The binder covers a mostly helical surface on its target, a DUF3791 domain-containing protein from Adlercreutzia, where small and nonpolar side chains lie among charged ones and short loops join the helices. The sequence used here may be just one domain of that protein.

Target sequence: MAKSPEQLSVLLGTATLPGLFERLGFTEPCQIEEFYASNFYELLRNPDSGLWHLSSAALADLYRQEVERGFFDDPEEQS

The binder is an antibody Fv, made of a heavy and a light variable domain.

Starting design: VH: QITLKESGPTLVKPTQTLTLTCTFSGFSLSTIGLEVSWIRQPPGKALEWLASIFYSDYKDYNPSLKSRLTVTKDTSKNQVVLTMTNMDPVDTATYYCARTYIGGFDYWGQGTLVTVSS VL: DIQMTQSPSSLSTSVGDRVTITCRASQDIGIYLAWYQQKPGKAPKLLIYDASNLQSGVASRFSGSGSGTDFTFTISSLQPEDVATYFCQQDFSVLLTFGQGTKLEIK

Folding the sequences together gives this model.
């Protein structure tokens, strides 16, 4: 069953993002602000991307890739 | 069929370095999002996570043991290797490798008992 | 460090009984909790991930619930093959931690 954008937003805010921010070690508001502005977050909040299914650890790994090299490996594009 | 198997010495003397290899089949550590972890269990005690390595080669270590641990992978051989330095009798445990993809450690090796004694 | 406290530490009950095991986290871990079964001499087996999701191939008599700090694992009707140690594990933080376990026996 696909999630609506509203349902996904609640899941992200209550479960996914707290765990993700903990793993990323965010301590400053600017780190959170940069995350919300990221292409990674734009895809994460899109129900059709499928990223929201991934574990906190996997999501953190992908976000670190975007920070370090400007893009991340998209599981939907893996053949 | 997904399988993992730990191999290495079963008896190690104090101060020696332990090297364990996890050989797996049925999946590849080239799969985006996959990770393989090392977990140990002292006899009669709780499991303790040691280290993880991701498909991307990113690594996480238990902070209390980080100075003693190194994890590496060889994706072409389907292997992950754990090195733990300066072994002590309190490190006697069954050592497991396990994988994570969606959530939890969904597949485990059978474990290998490593005894540290003089 | 996030500590996981299980209760009870051991339990002896009868085939067909409902079994309830609890796990308490020392801080809010959202839903990032898994439950495992471990039989003597064997590796752990994942039963439940993300607090309530039944792992593929696991019998439907096993279930989990909870969020935040208090989590419950239930066997609706105990079977002889369920004799094992059960433990929880959080994966909210980088430092993964496990409960001490609950040893389940049949009278």
């Amino acid at each position: 069953m696909a999630k609506s954008p509203e349902q996904l937003s609640v899941l992200l805010g209550t479960a996914t993002l707290p765990g993700l921010f903990e793993r990323l070690g965010f301590t400053e508001p600017c780190q959170i602000e940069e995350f919300y502005a990221s292409n990674f977050y734009e895809l994460l909040r899109n129900p059709d991307s499928g990223l929201w299914h991934l574990s906190s650890a996997a999501l953190a790994d992908l976000y670190r890739q975007e920070v370090e090299r400007g893009f991340f490996d998209d599981p939907e594009e893996q053949s | 069929q997904i399988t993992l198997k730990e191999s290495g010495p079963t008896l190690v003397k104090p101060t020696q370095t332990l090297t364990l290899t996890c050989t797996f089949s049925g999946f590849s550590l080239s799969t985006i999002g996959l990770e393989v972890s090392w977990i140990r269990q002292p006899p009669g005690k709780a499991l303790e996570w040691l280290a993880s390595i991701f498909y991307s080669d990113y690594k996480d270590y238990n902070p209390s043991l980080k100075s003693r641990l190194t994890v590496t992978k060889d994706t072409s051989k389907n292997q992950v290797v754990l090195t733990m330095t300066n072994m002590d009798p309190v490190d006697t445990a069954t050592y497991y490798c396990a994988r994570t993809y969606i959530g939890g450690f969904d597949y485990w090796g059978q474990g290998t008992l490593v005894t540290v004694s003089s | 460090d996030i500590q996981m406290t299980q209760s009870p530490s051991s339990l002896s009950t009868s085939v067909g009984d409902r079994v309830t095991i609890t796990c308490r986290a020392s801080q809010d871990i959202g839903i990032y909790l898994a439950w495992y079964q471990q039989k003597p001499g064997k590796a752990p087996k994942l039963l439940i991930y993300d607090a309530s999701n039944l792992q593929s191939g696991v019998a439907s008599r096993f279930s989990g619930s909870g969020s935040g700090t208090d989590f419950t694992f239930t066997i609706s009707s105990l079977q002889p093959e369920d004799v094992a140690t059960y433990f929880c594990q959080q994966d909210f933080s980088v430092l993964l931690t496990f409960g001490q376990g609950t040893k389940l026996e049949i009278k």

Numbering runs sequentially along each chain and follows no antibody scheme. At the start, the heavy chain's CDR-H1 and CDR-H2 loops meet target residues between Ala57 and Gln78, while the light chain's CDR-L1 and CDR-L3 lie along target Ala15 to Arg23. Each trial edits the incumbent, the best design so far, and is compared with it. All structures and outcomes here are computed predictions about the interface, not measurements.

Trial 1, heavy Gly33→Lys + light Ser93→Arg, is predicted to be very harmful. In the incumbent, heavy Gly33 grazes target Ala58, and the backbone of light Ser93 hydrogen-bonds to target Arg23. The variant cannot be placed reliably on the target. Lysine may need more room than glycine leaves, and the new arginine may repel target Arg23, but the two effects cannot be separated.

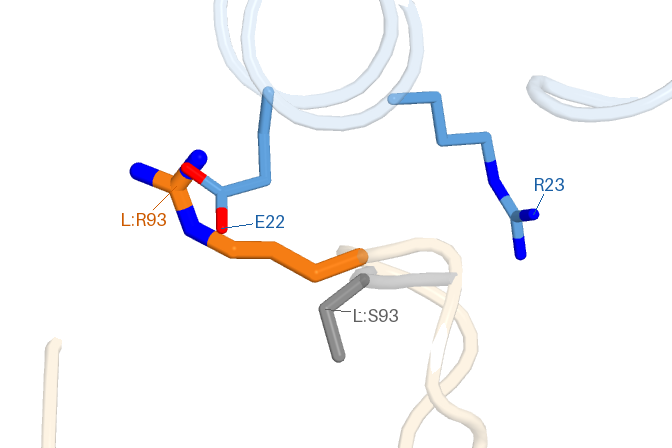
Light Ser93→Arg is laid onto the earlier design's pose near target Glu22 and Arg23, with the old side chain gray, the new one orange and the target's residues blue. Here and below, any dashes link polar atoms that lie close in one sampled model; the discussion ignores those that don't recur across predictions.

Trial 2, heavy Phe105→Leu, is predicted to be harmless. Neither side chain keeps a contact with the target from this CDR-H3 position, which may be why a smaller hydrophobic residue serves equally well. Elsewhere, heavy Tyr55 gains packing against target Leu62, but with no overall benefit the edit is not kept.

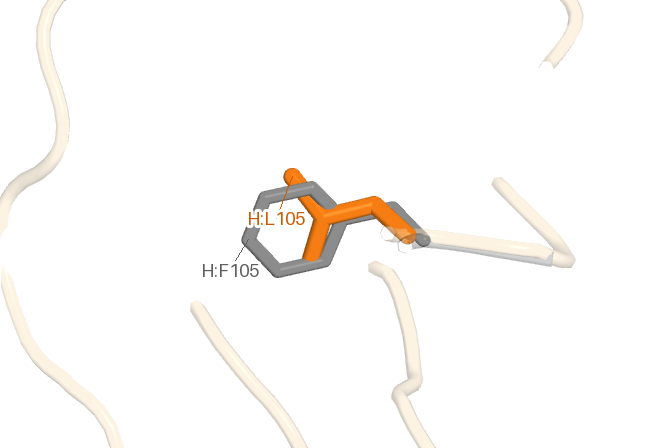
Heavy Phe105→Leu is shown with no target residue close enough to draw.

In trial 3, heavy Gly33→Tyr is predicted to impair binding. Glycine's faint contact with target Ala58 gives way to a complex too uncertain to read. A residue with no side chain can approach a helix closely and adopt unusual backbone angles, and an aromatic ring could cost CDR-H1 either freedom. Glycine stays.

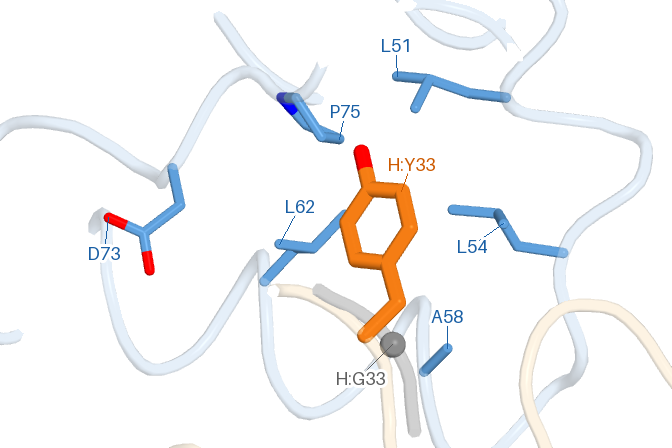
Heavy Gly33→Tyr is shown among target Leu51, Leu54, Ala58, Leu62, Asp73 and Pro75.

Trial 4, heavy Ser56→Thr, brings a large predicted loss. The serine, in CDR-H2, hydrogen-bonds to target Asp61, whereas the threonine variant has no dependable placement. Threonine keeps the hydroxyl but adds a methyl beside it, which may crowd the site or turn the hydroxyl away from the carboxylate.

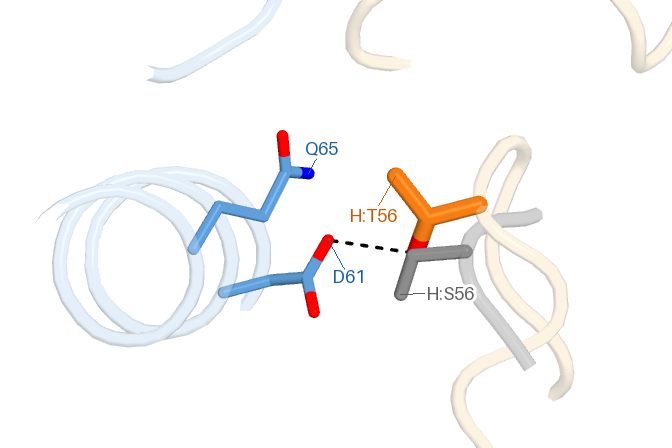
Heavy Ser56→Thr is shown beside target Asp61 and Gln65.

Trial 5, light Val94→Thr + light Leu95→His, is predicted to be tolerated. Valine rests against target Arg23 and threonine only brushes it, while light position 95 has no lasting target contact before or after. Heavy Tyr55 again picks up target Leu62. This part of CDR-L3 seems to accept polar side chains without profiting from them, and the incumbent stands.

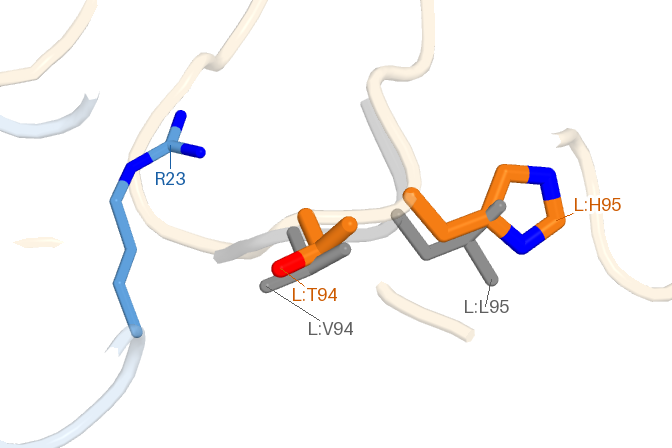
Light Val94→Thr + light Leu95→His are shown with target Arg23.

In trial 6, heavy Ile102→His is computed to be neutral. The CDR-H3 isoleucine skims target His53, Leu54 and Ser55. Histidine hydrogen-bonds to the backbone of target His53 and pairs its own backbone with that of target Ser55, while heavy Tyr101 settles against target Leu54. Polar groups must shed water to bond with each other, which may cancel the benefit. The edit is set aside.

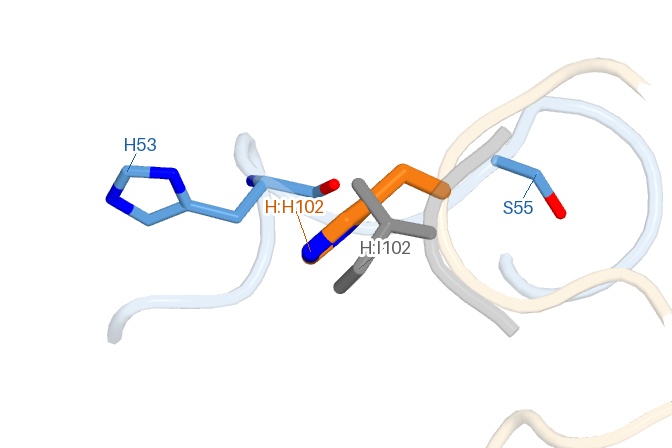
Heavy Ile102→His is shown with target His53 and Ser55.

Trial 7, light Tyr32→Glu, is predicted to improve binding. The CDR-L1 tyrosine lies against target Ala15 and hydrogen-bonds to its backbone. Glutamate instead bonds to target Ser56, and heavy Tyr55 adds packing against target Leu62. That packing also appears in neutral trials, so the likelier explanation is a slimmer polar side chain well suited to the target serine. This variant becomes the incumbent.

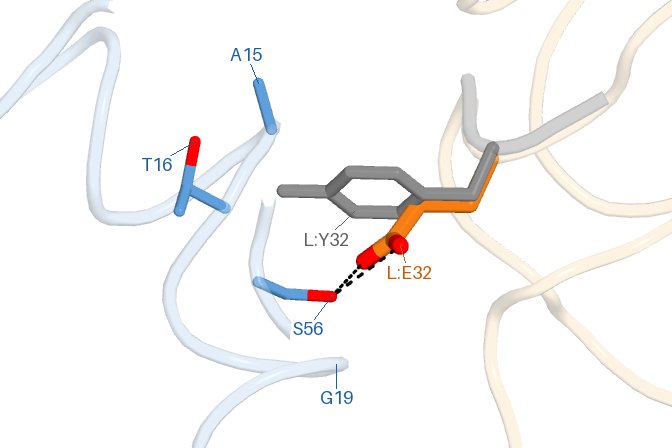
Light Tyr32→Glu is shown with target Ala15, Thr16, Gly19 and Ser56.

Trial 8, heavy Ile102→Thr + light Glu32→Gln, is computed to be favorable. Threonine keeps isoleucine's loose contact with target His53 and Ser55 and also grazes target Leu54, against which heavy Tyr101 now packs. Glutamine preserves the hydrogen bond to target Ser56. A neutral amide may be easier to bury than a carboxylate, and the smaller threonine may let CDR-H3 settle, but neither edit can be credited alone. Both are carried forward.

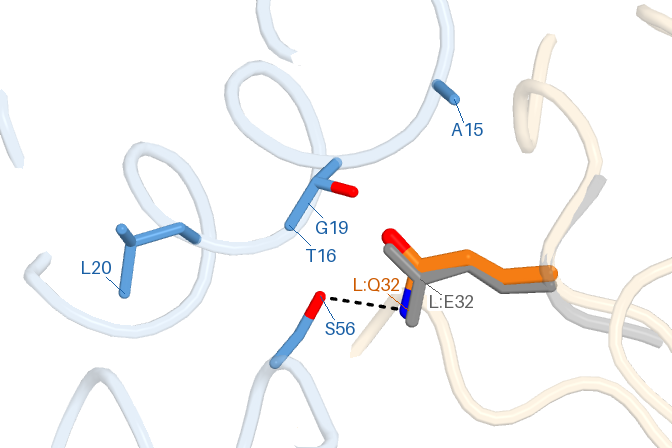
Light Glu32→Gln is shown with target Ala15, Thr16, Gly19, Leu20 and Ser56.

Trial 9, heavy Tyr58→Gln + heavy Thr102→His, is computed to be unfavorable. The CDR-H2 tyrosine leans on target Arg64, whereas glutamine hardly reaches that residue or target Asp61. Histidine packs against target His53 and makes the hydrogen bonds seen in trial 6. Losing the ring is a plausible cause, although histidine could also be poorer than threonine here. Neither edit is kept.

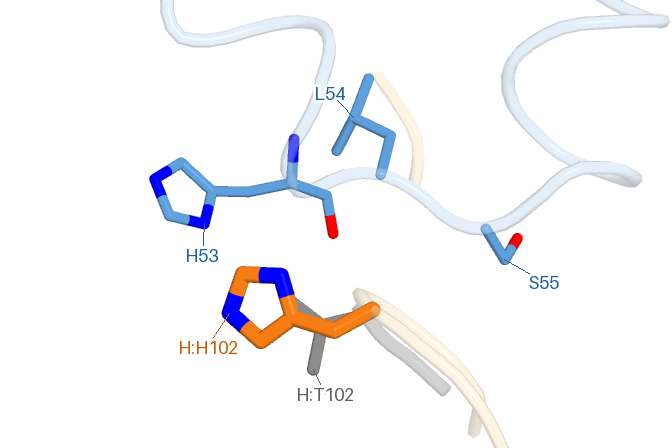
Heavy Thr102→His is shown with target His53, Leu54 and Ser55.

In trial 10, heavy Tyr55→Asn is predicted to be severely damaging. This CDR-H2 tyrosine packs against target Leu62 and Asp73 and hydrogen-bonds to target Gln65 and Asp73. Asparagine holds none of these contacts, probably because it is too short. The incumbent's backbone hydrogen bonds from heavy Ser30 and Ile32 to target Gln78 vanish too, suggesting that the ring helps seat the neighboring loop. A new backbone bond between heavy Tyr101 and target Ser55 does not compensate.

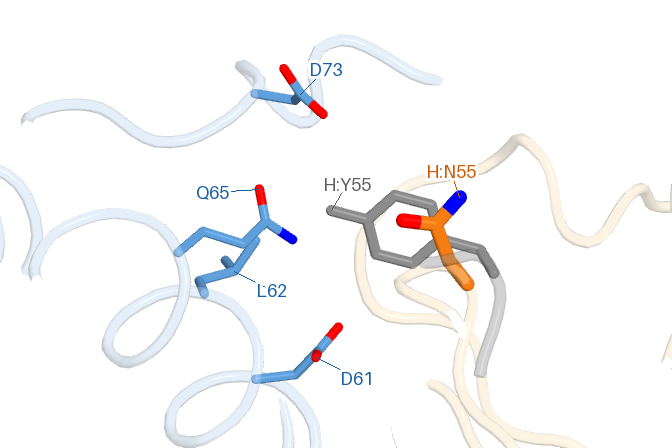
Heavy Tyr55→Asn is shown with target Asp61, Leu62, Gln65 and Asp73.

Trial 11, heavy Gly33→Leu, is predicted to impair binding greatly. Where glycine only grazes target Ala58, leucine presses against target Leu54, Ala58, Leu62 and Pro75. However, heavy Ser30 and Ile32 lose their backbone bonds to target Gln78, and heavy Tyr55 leaves target Leu62. The side chain seems to act as a wedge, gaining contacts at its neighbors' expense. A shortage of room would also fit the lysine and tyrosine variants, and glycine remains.

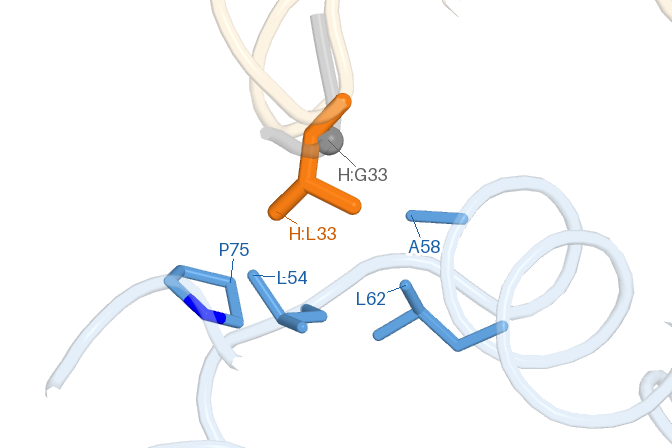
Heavy Gly33→Leu is shown among target Leu54, Ala58, Leu62 and Pro75.

Trial 12, light Gln32→Tyr, gives a predicted loss. The restored tyrosine packs against target Ala15, Thr16, Gly19 and Ser56 and hydrogen-bonds to the backbone of target Ala15 and Thr16, but gives up glutamine's bond to target Ser56. A well-placed polar contact appears to be worth more here than broad coverage by a ring, so glutamine is retained.

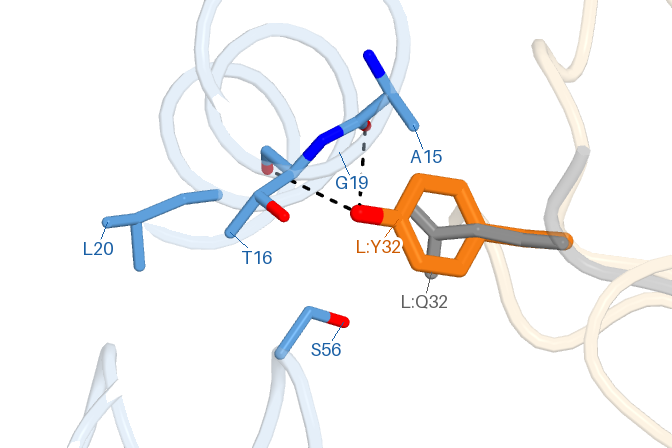
Light Gln32→Tyr is shown with target Ala15, Thr16, Gly19, Leu20 and Ser56.

In trial 13, heavy Tyr101→Arg is predicted to be advantageous. Both residues pack against target Leu54, a reminder that arginine has a long nonpolar stem. With arginine, the backbone also hydrogen-bonds to that of target Ser55. No salt bridge appears, so the flexible side chain may simply let CDR-H3 sit more comfortably; the backbone bond alone is an incomplete explanation, since a similar one brings no gain in trial 6. The edit joins the incumbent.

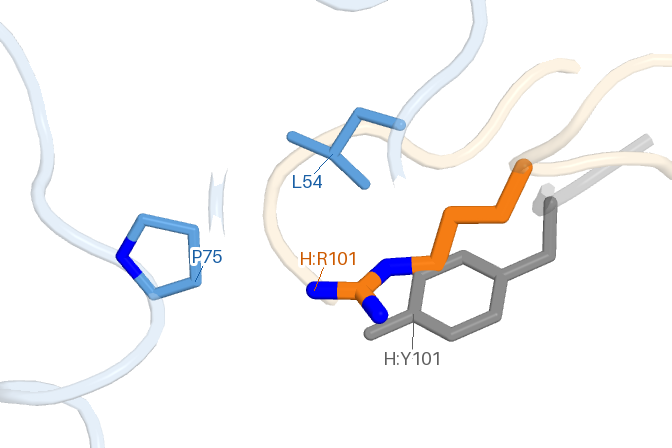
Heavy Tyr101→Arg is shown with target Leu54 and Pro75.

Trial 14 applies light Gln32→Tyr to this new incumbent and is predicted to be harmful. Glutamine now hydrogen-bonds to both target Ser56 and the backbone of target Gly19, linking two stretches of helix. Tyrosine replaces that link with its contacts from trial 12, and a new salt bridge between light Asp91 and target Arg23 does not offset the change. The preference for glutamine holds in both backgrounds.

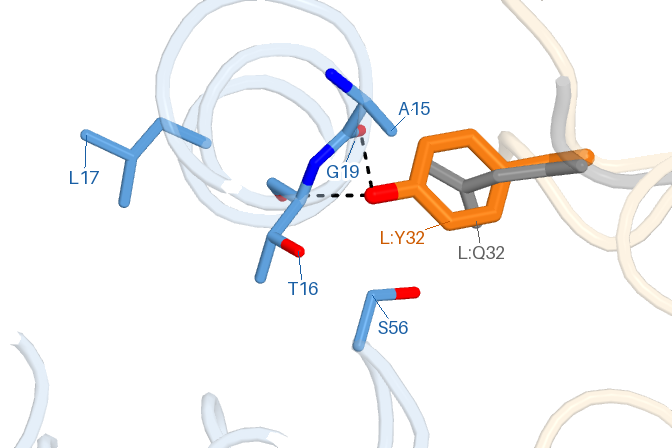
Light Gln32→Tyr is shown with target Ala15, Thr16, Leu17, Gly19 and Ser56.

Trial 15, heavy Tyr58→Phe, is predicted to be harmless. Phenylalanine lies against target Arg64 as tyrosine does. Read alongside trial 9, this suggests that the flat aromatic face, a common partner for arginine, matters more than the hydroxyl. The incumbent keeps tyrosine.

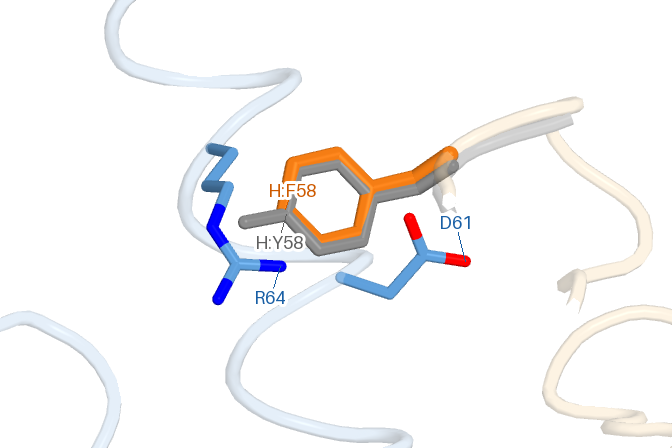
Heavy Tyr58→Phe is shown with target Asp61 and Arg64.

Trial 16, heavy Ile32→Lys + light Val94→Trp, is computed to be strongly unfavorable. The CDR-H1 isoleucine nestles among target Leu62, Asp73, Pro75 and Gln78. Lysine leaves them for target Phe72, and heavy Tyr55 loses its hold on target Asp73, although the backbone of heavy Thr102 gains a bond to target Ser55. Tryptophan, like the incumbent's valine, only brushes target Arg23. The contacts point toward lysine as the problem, but neither edit is tested alone, and both are dropped.

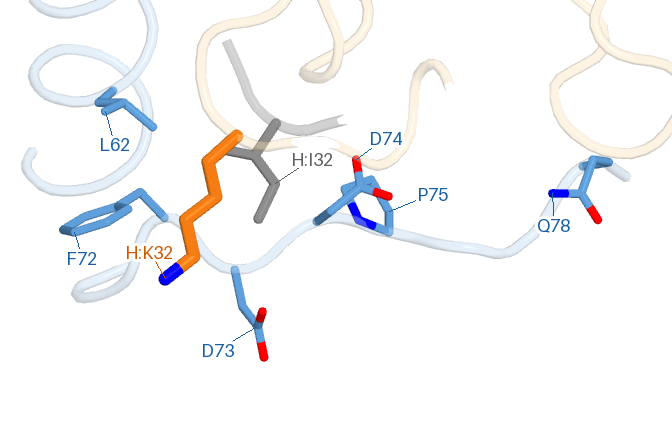
Heavy Ile32→Lys is shown with target Leu62, Phe72, Asp73, Asp74, Pro75 and Gln78.

In trial 17, light Leu96→Asp leaves predicted binding about unchanged. Leucine scarcely meets target Arg23, while aspartate forms a salt bridge with it, as does light Asp91. The backbone of heavy Thr102 also bonds to target Ser55. The cost of stripping water from the charges may balance their attraction, and the edit is not adopted.

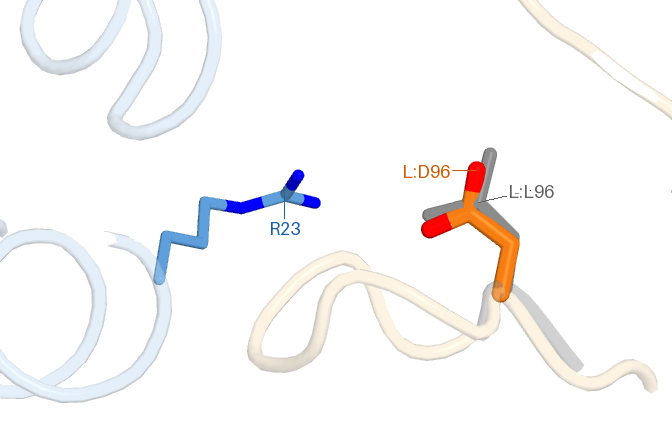
Light Leu96→Asp is shown with target Arg23.

Trial 18, light Val94→Ile, is predicted to be tolerated, without a gain. The extra carbon turns a glancing contact with target Arg23 into packing. As with threonine in trial 5, the closeness of this contact seems to matter little, and valine stays.

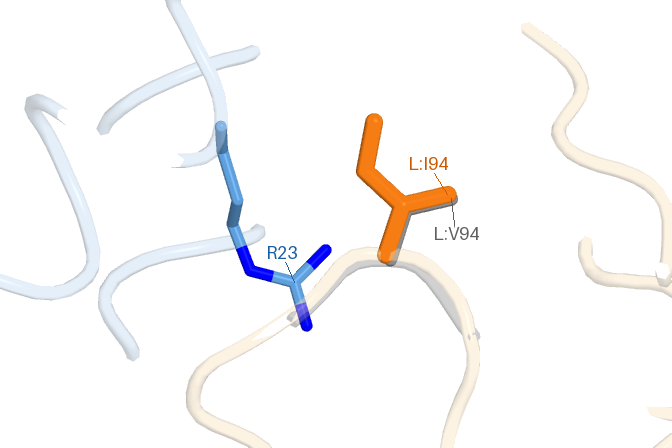
Light Val94→Ile is shown with target Arg23.

The best design overall is the incumbent from trial 13. Relative to the start, it carries heavy Tyr101→Arg + heavy Ile102→Thr + light Tyr32→Gln, for a large predicted gain and a confidently modelled interface.

Final design: VH: QITLKESGPTLVKPTQTLTLTCTFSGFSLSTIGLEVSWIRQPPGKALEWLASIFYSDYKDYNPSLKSRLTVTKDTSKNQVVLTMTNMDPVDTATYYCARTRTGGFDYWGQGTLVTVSS VL: DIQMTQSPSSLSTSVGDRVTITCRASQDIGIQLAWYQQKPGKAPKLLIYDASNLQSGVASRFSGSGSGTDFTFTISSLQPEDVATYFCQQDFSVLLTFGQGTKLEIK

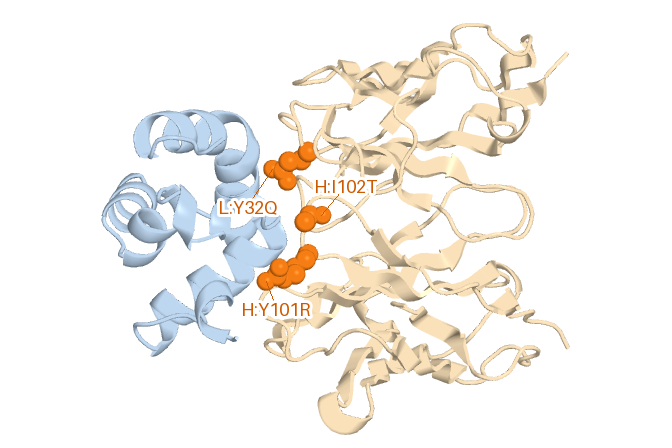
The whole final complex is shown with the target pale blue, the binder pale orange and the side chains that differ from the start as orange spheres.

Against this target, the predictions favor a closely fitted heavy-chain core: Tyr55 to reach target Leu62, Gln65 and Asp73, a small Ser56 to bond with target Asp61, and Gly33 to leave room beside target Ala58. Less directly, they support a branched hydrophobic residue at heavy 32 and an aromatic ring at heavy 58. Heavy Phe54 and light Ile31 and Phe92 supply further packing, though no trial edits them. Around this core, the predictions favor a slim polar side chain at light 32, such as glutamine, to bond with target Ser56, and arginine at heavy 101 against target Leu54, with threonine acceptable beside it.

They argue against bulk at heavy 33, branching at heavy 56, a short side chain at heavy 55, tyrosine at light 32 and probably lysine at heavy 32. Extra packing or salt bridges at target Arg23 bring no clear predicted benefit, and new contacts are best avoided where they displace the heavy chain's existing ones.